Biochemist: How does a small protein grip a greasy helical surface flanked by lysine-bearing loops? Our target is a DUF1569 domain-containing protein from Bacteroidota, and the binder is an 84-residue minibinder.

Target: MKKTLFNKATADNVIERVNKLQPGNKPRWGTMTATEMLLHSNLCNEEIFQPIMPVRKTRFKQYLLRMIALYMAPNFKKGIKGDPGKETVGKIAAEGFEQQKLKFIELIRRFPEQEGDLTLPHIAFGNISKEQWGIAAYKHMNHHLRQFGV

Starting binder: SDENGFTRSSDAEIIEYLEKLAKKAEVASPAEKARLAKMGKALLKNMKEGVELTEEQEEEFEELEKNADEDPAAIFRYFAKSFQ

This is the structural model for those sequences.
Amino acid sequence: MKKTLFNKATADNVIERVNKLQPGNKPRWGTMTATEMLLHSNLCNEEIFQPIMPVRKTRFKQYLLRMIALYMAPNFKKGIKGDPGKETVGKIAAEGFEQQKLKFIELIRRFPEQEGDLTLPHIAFGNISKEQWGIAAYKHMNHHLRQFGV
Amino acid sequence: SDENGFTRSSDAEIIEYLEKLAKKAEVASPAEKARLAKMGKALLKNMKEGVELTEEQEEEFEELEKNADEDPAAIFRYFAKSFQ
Repeated sequence: MKKTLFNKATADNVIERVNKLQPGNKPRWGTMTATEMLLHSNLCNEEIFQPIMPVRKTRFKQYLLRMIALYMAPNFKKGIKGDPGKETVGKIAAEGFEQQKLKFIELIRRFPEQEGDLTLPHIAFGNISKEQWGIAAYKHMNHHLRQFGV
Repeated sequence: SDENGFTRSSDAEIIEYLEKLAKKAEVASPAEKARLAKMGKALLKNMKEGVELTEEQEEEFEELEKNADEDPAAIFRYFAKSFQ
């Protein structure tokens, strides 16, 4: 069964893991600081809840990547590039760590409580369902928590 | 997230993953081959349901589905080529 942030136990596990994170933790890959990763994650998760409707059809490559990334591959690949609009290297100092961690936890807690649909189109996967958003968001957070050894 | 703006490096990682699945299917035990065939059939089905296929792609999918149990590797190689 695929893990999803809409499952409360899964969301609580992500929160428990982020509570082990410290500002000085080094990434196992890539160049983000822990604080930059939290900001990046928060920008992504905030956007998921926006009431933006798709205006384009899902393309062949997006469907193919969706199936591979969500249902076939166990984890996102180390070092894979993210949304350039969510690039945070150099954008926040370590003093922002606690604020970003609290915001991260708030956003993760919102997933199991979300009653409405999630209509944001995924930049890589196209027009995915709410269920697929829960899987994608979990895999994304797991990727970055693994990135920092937590 | 990690899926924005597919570059050639992102395509290369997906191609590599699909090619590894194809190689696994070529040497798989009967049980593992059946599992990979089920995965490949599910991939073909979801693609057909989710996108408009060209007439050529429809024919290609039909052939892959027909042979999926004997040669699931062909499915993964087909999709690896779609990123090239």

Structural biologist: It has to cover nonpolar side chains while leaving charges and backbone groups with partners or water. All structures and effects on binding here are computed, not measured.

Biochemist: What do the binder edits S1H, E3M and F61M do together?

Structural biologist: S1 and E3 have no consistent partner, while F61, in helix 3, rests against target F60. The design ranks far worse, with no reliable placement on the target. Losing the aromatic pairing may matter, but the edits aren't separated.

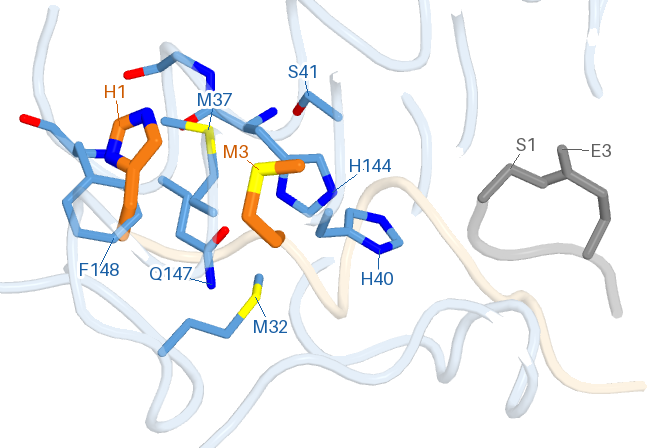
S1H and E3M overlaid on the earlier pose, with old side chains gray, new ones orange and target residues, including M37, H40 and F148, blue. Each close-up shows one of several predicted models, with close polar atoms joined by dashes; a bond that most other predictions lack is treated as absent in the text.

Biochemist: And Y17I, in helix 1?

Structural biologist: Y17 lies against target I68, M72 and A73 and hydrogen-bonds to the M72 backbone. Predicted binding is weaker, and the pose is uncertain. Isoleucine probably cannot replace the ring's reach or its hydroxyl.

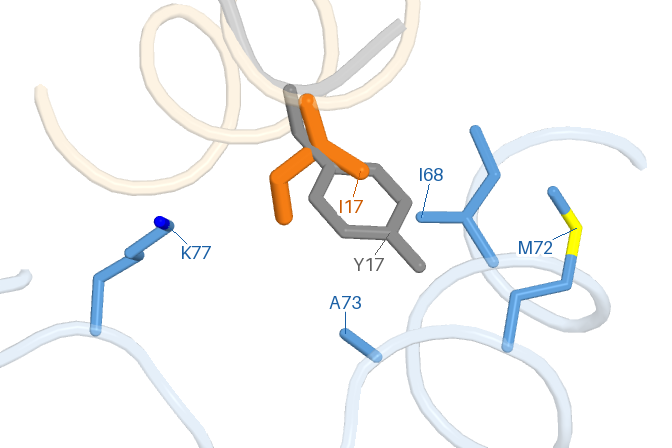
Y17I overlaid on the earlier pose, beside target I68, M72 and A73.

Biochemist: What about M47V, in helix 2?

Structural biologist: M47 touches target F60, Y63 and L64. This design ranks worse and has no dependable pose. Short, branched valine may be unable to span that patch.

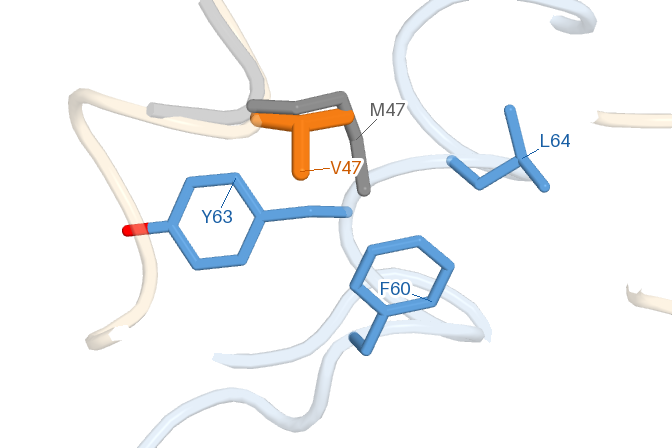
M47V overlaid on the earlier pose, beside target F60, Y63 and L64.

Biochemist: Suppose we combine D2E, L43M and Q57A?

Structural biologist: D2 has no regular contact, L43 in helix 2 meets target L64, M67 and M72, and Q57 grazes target F60. Predicted binding is much weaker. Without a trustworthy pose, the cause stays open.

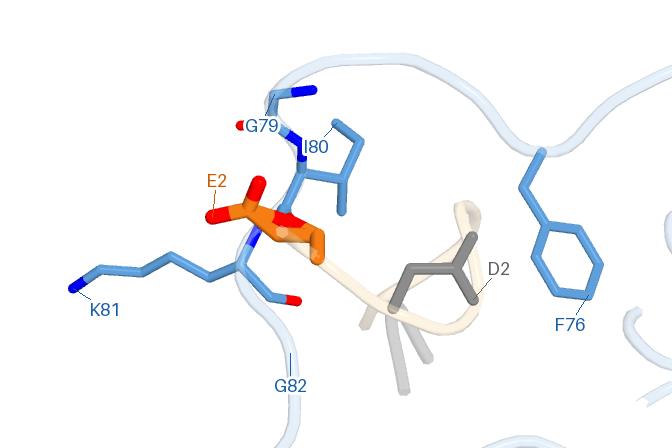
D2E with target F76, I80 and K81.

Biochemist: How about F6Y, S10M and I75V?

Structural biologist: In helix 1, F6 touches target A124 and S10 skims target I80, while I75 in helix 4 has no stable target partner. The design ranks better and becomes the best so far, so all three carry forward. Y6 lies along target K81 through P84 and I123, M10 reaches target I80 and F125, and V75 stays off the interface. Binder E13 and E16 also gain polar contacts with target K77. Fuller loop coverage plausibly helps, though no single edit can take the credit.

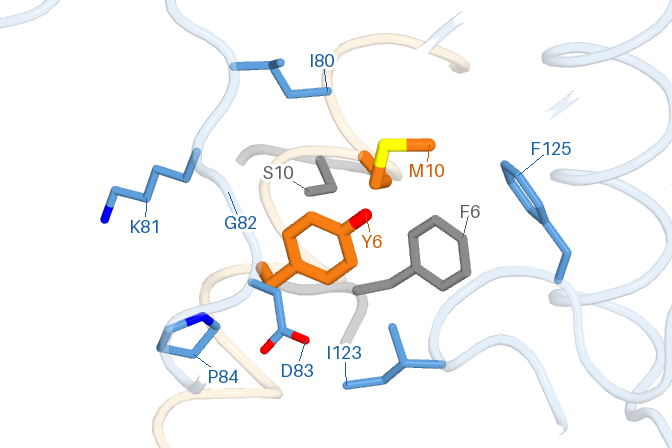
F6Y and S10M with target I80, P84, I123 and F125, the old binder overlaid on the new pose.

Biochemist: What happens with M10D?

Structural biologist: M10 sits against target I80 and F125. Aspartate is predicted to bind worse. It only brushes target I80 and K81, the pose shifts, and binder Y6 loses target D83 and P84. A short, charged side chain seems ill suited to this nonpolar spot.

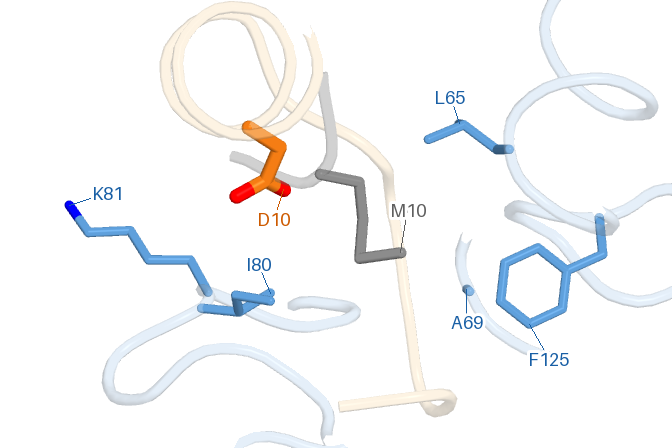
M10D with target I80, K81 and F125.

Biochemist: And I14A?

Structural biologist: I14, in helix 1, presses on target L65 and I68. Predicted binding is stronger, so A14 is kept. Alanine touches the same residues only lightly, so the contacts don't explain the gain. Perhaps less bulk lets the helix settle more comfortably.

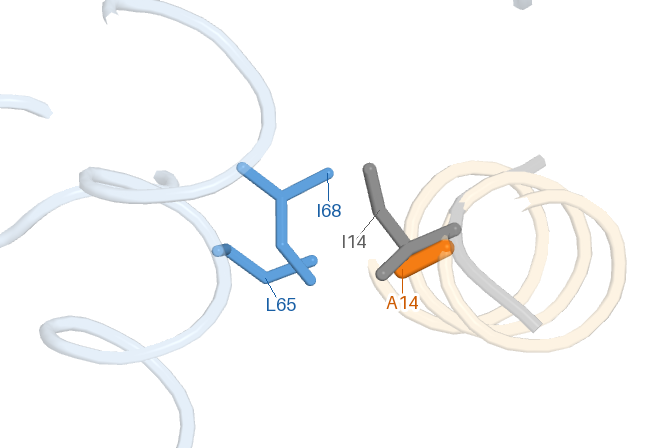
I14A with target L65 and I68.

Biochemist: How does L43V compare?

Structural biologist: L43 contacts target L64, M67 and M72. The design ranks far worse than the best so far. Valine keeps only M72, suggesting that leucine's extra reach is needed to bridge the patch.

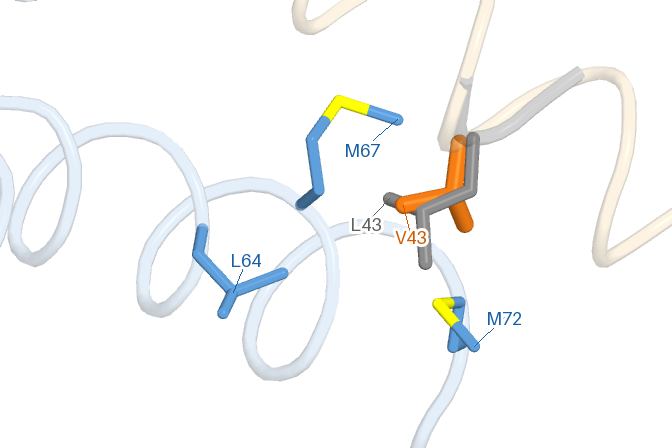
L43V with target L64, M67 and M72.

Biochemist: What of E13L, L43S and F61H together?

Structural biologist: E13 touches target I80 and forms a salt bridge with K77, L43 covers target L64, M67 and M72, and F61 meets target F60. Predicted binding is far weaker, with no clear pose. Removing a charge pair and making nonpolar contacts polar could both contribute.

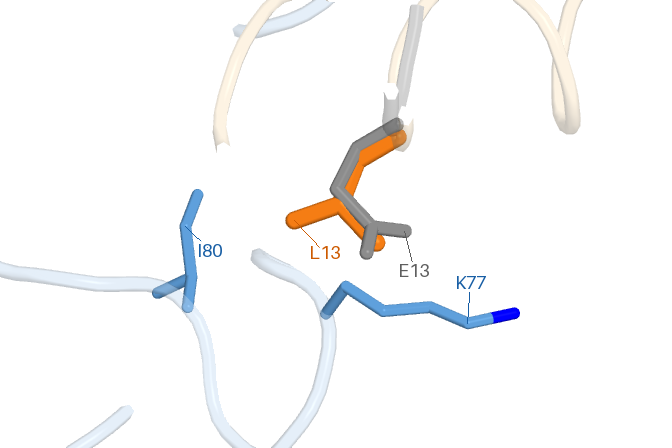
E13L with target K77 and I80.

Biochemist: And T7I, in helix 1?

Structural biologist: T7 just reaches target K61. The edit ranks worse, even though isoleucine now lies against target I123 and A124. The contacts offer no clear reason.

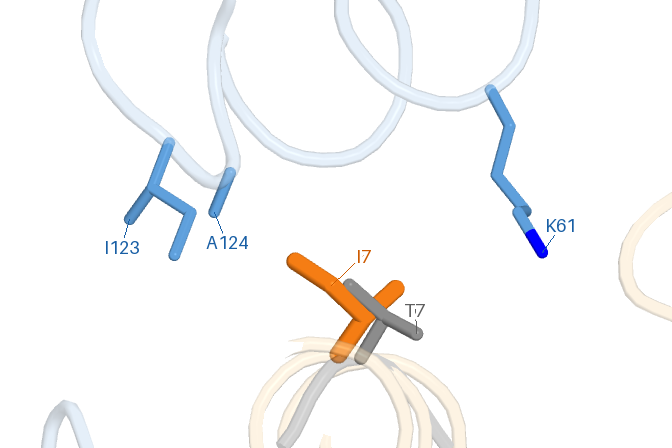
T7I with target K61, I123 and A124.

Biochemist: What about M10V, M47Y and Q57L?

Structural biologist: Here M10 touches target L65, A124 and F125, M47 spans target F60, Y63 and L64, and Q57 also meets F60. The design is predicted to bind much worse and cannot be placed reliably. Valine and tyrosine may fit poorly where flexible methionines sat, but the effects are entangled.

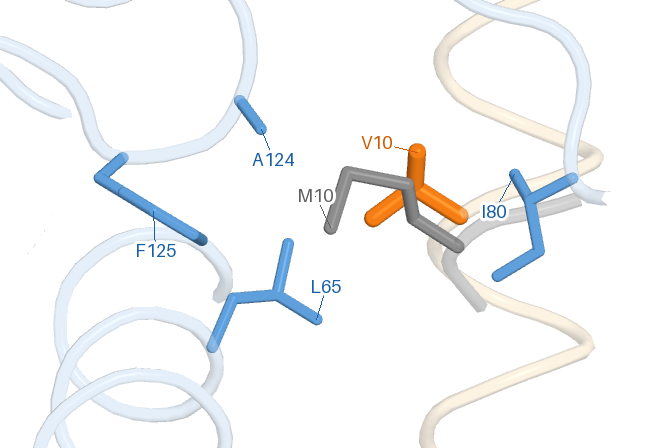
M10V with target L65, A124 and F125.

Biochemist: What does S9E do?

Structural biologist: S9, in helix 1, touches target K81. Predicted binding is about the same, so serine stays. Glutamate keeps that contact and hydrogen-bonds to the K81 backbone, perhaps merely replacing a bond to water.

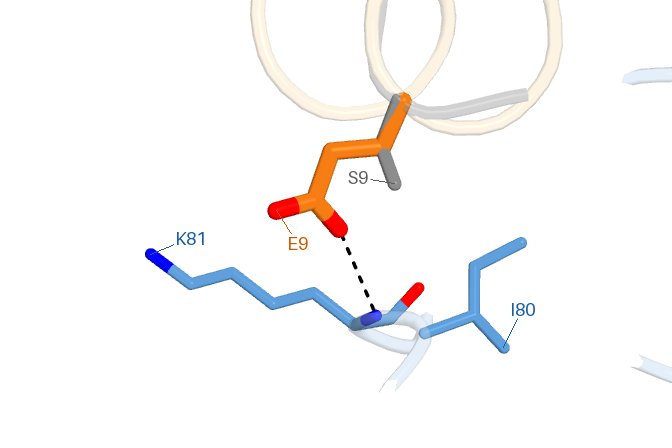
S9E with target I80 and K81.

Biochemist: And M47L?

Structural biologist: M47 covers target F60, Y63 and L64. Leucine ranks worse. It keeps F60 and Y63 but misses L64, and binder Q57 loses target F60, although the backbone of binder G50 gains a hydrogen bond to target Y63. As with valine, a branched side chain seems to lack methionine's reach.

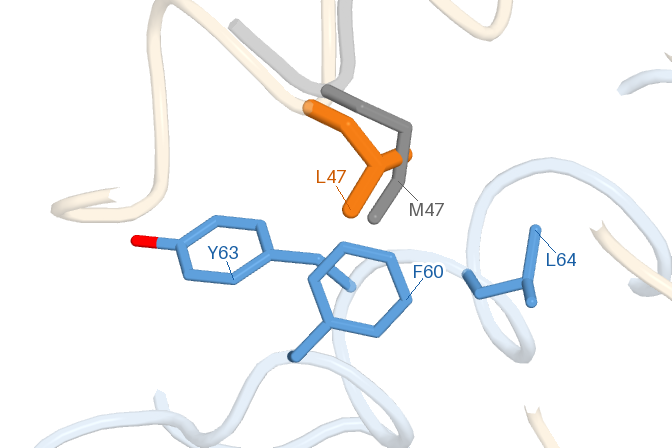
M47L with target F60, Y63 and L64.

Biochemist: How does E3F fare?

Structural biologist: E3, in the opening loop, now touches target I123. The ranking is essentially unchanged, and glutamate stays. Phenylalanine meets the same residue, so this position may care little about side-chain chemistry.

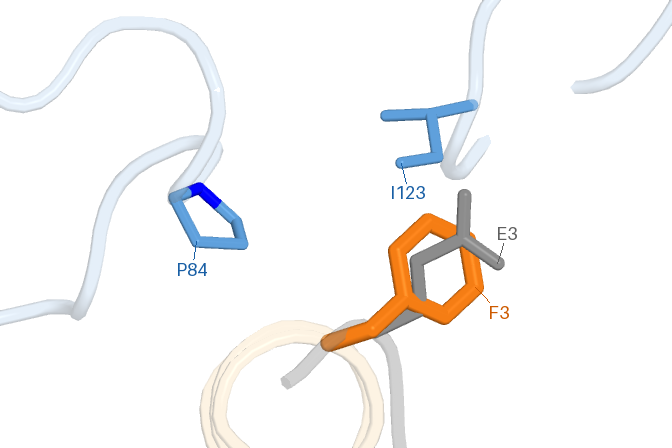
E3F with target P84 and I123.

Biochemist: Suppose Y6I, Y17V and F79W come together?

Structural biologist: Y6 lines target K81 through P84 and I123, Y17 meets target I68, M72 and A73, and F79 in helix 4 touches target F60 and L64. The design ranks far worse, and its pose is unresolved. Losing the tyrosine rings, crowding by tryptophan, or both could be responsible.

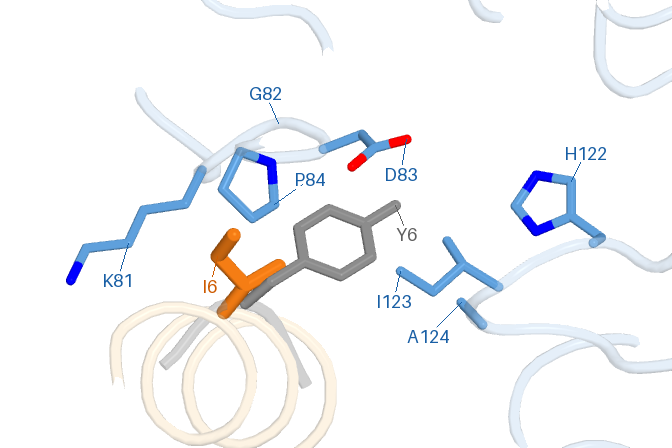
Y6I overlaid on the earlier pose, beside target K81, P84 and I123.

Biochemist: And L43M, G50L and F61M?

Structural biologist: L43 sits on target L64, M67 and M72, G50 grazes target Y63, and F61 meets target F60. Predicted binding is much weaker, with no credible pose. Both methionine edits appear in earlier combinations that rank far worse, which makes them suspects, but neither is isolated.

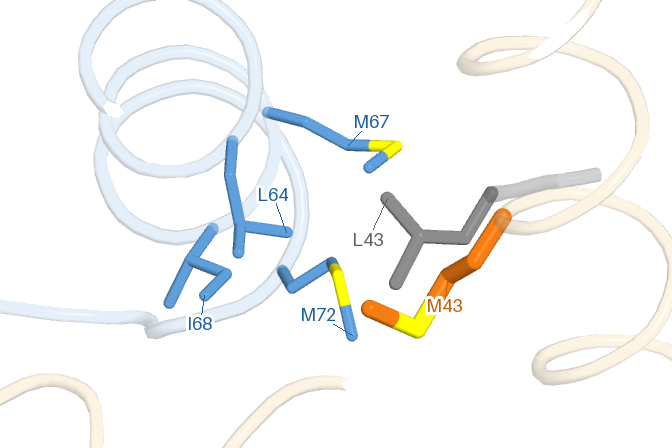
L43M with target L64, M67 and M72.

Biochemist: What about F83L, in helix 4?

Structural biologist: F83 rests on target K61, L64 and L65. This design is predicted to bind better, and L83 carries forward. Leucine keeps the same partners, while binder D11 loses its packing against target K61. A smaller side chain may fit more easily, but the contacts don't establish why.

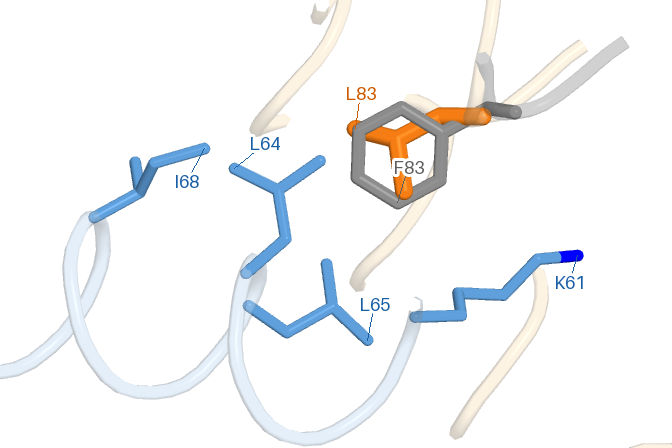
F83L with target K61, L64 and L65.

Biochemist: And E13G?

Structural biologist: E13, in helix 1, touches target F76, K77 and I80 and hydrogen-bonds to the K77 backbone. The design ranks about level, so glutamate stays. Glycine scarcely reaches K77, but binder S9 gains contact with target I80, which may compensate.

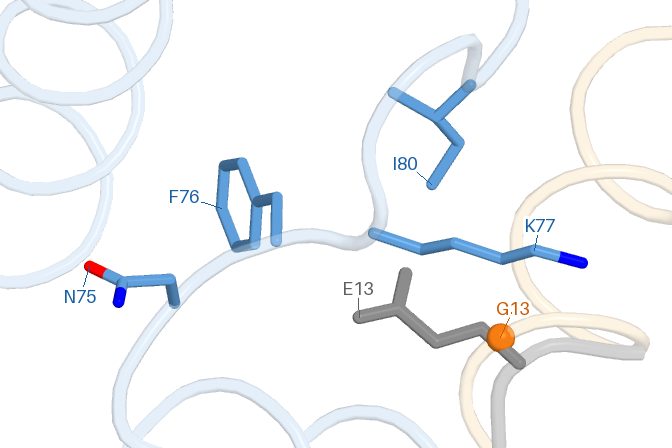
E13G with target F76, K77 and I80.

Biochemist: Which design is best overall?

Structural biologist: The one carrying F6Y, S10M, I14A, I75V and F83L. It is predicted to bind far better than the start, with a confidently modelled interface.

Final binder: SDENGYTRSMDAEAIEYLEKLAKKAEVASPAEKARLAKMGKALLKNMKEGVELTEEQEEEFEELEKNADEDPAAVFRYFAKSLQ

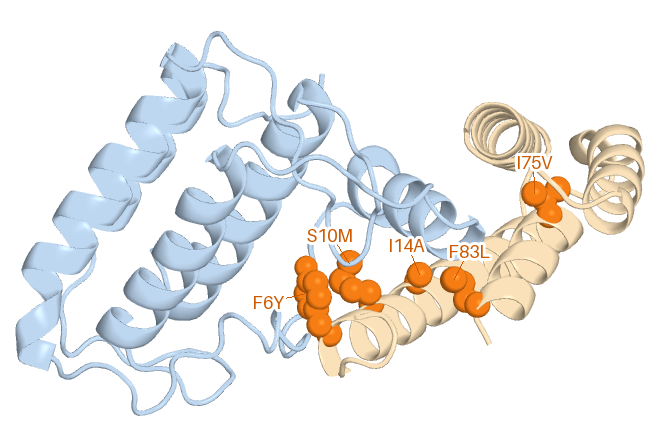
The final complex, with the target pale blue, the binder pale orange and side chains that differ from the start as orange spheres.

Biochemist: So what does this target want from a binder?

Structural biologist: The predictions favor closely fitted nonpolar side chains along the target's helical face, from F60 to M72. Single edits make the clearest case for binder leucine at 43, long, unbranched methionine at 47, and tyrosine at 17, which offers both a ring and a hydrogen bond. Binder F61 and F79 also meet target F60, though they are changed only in combinations. Larger is not always preferred, since alanine at 14 and leucine at 83 rank above their bulkier predecessors.

Against the target's loops, the predictions favor binder methionine at 10, alongside a tyrosine at 6 whose own contribution is not isolated. Binder D11 and E16 pair with target K61 and K77 in the model, while binder positions 3, 9 and 13 tolerate the single edits tried. The changes to avoid are shortening 43 or 47, removing the tyrosine at 17, putting aspartate at 10 and putting isoleucine at 7.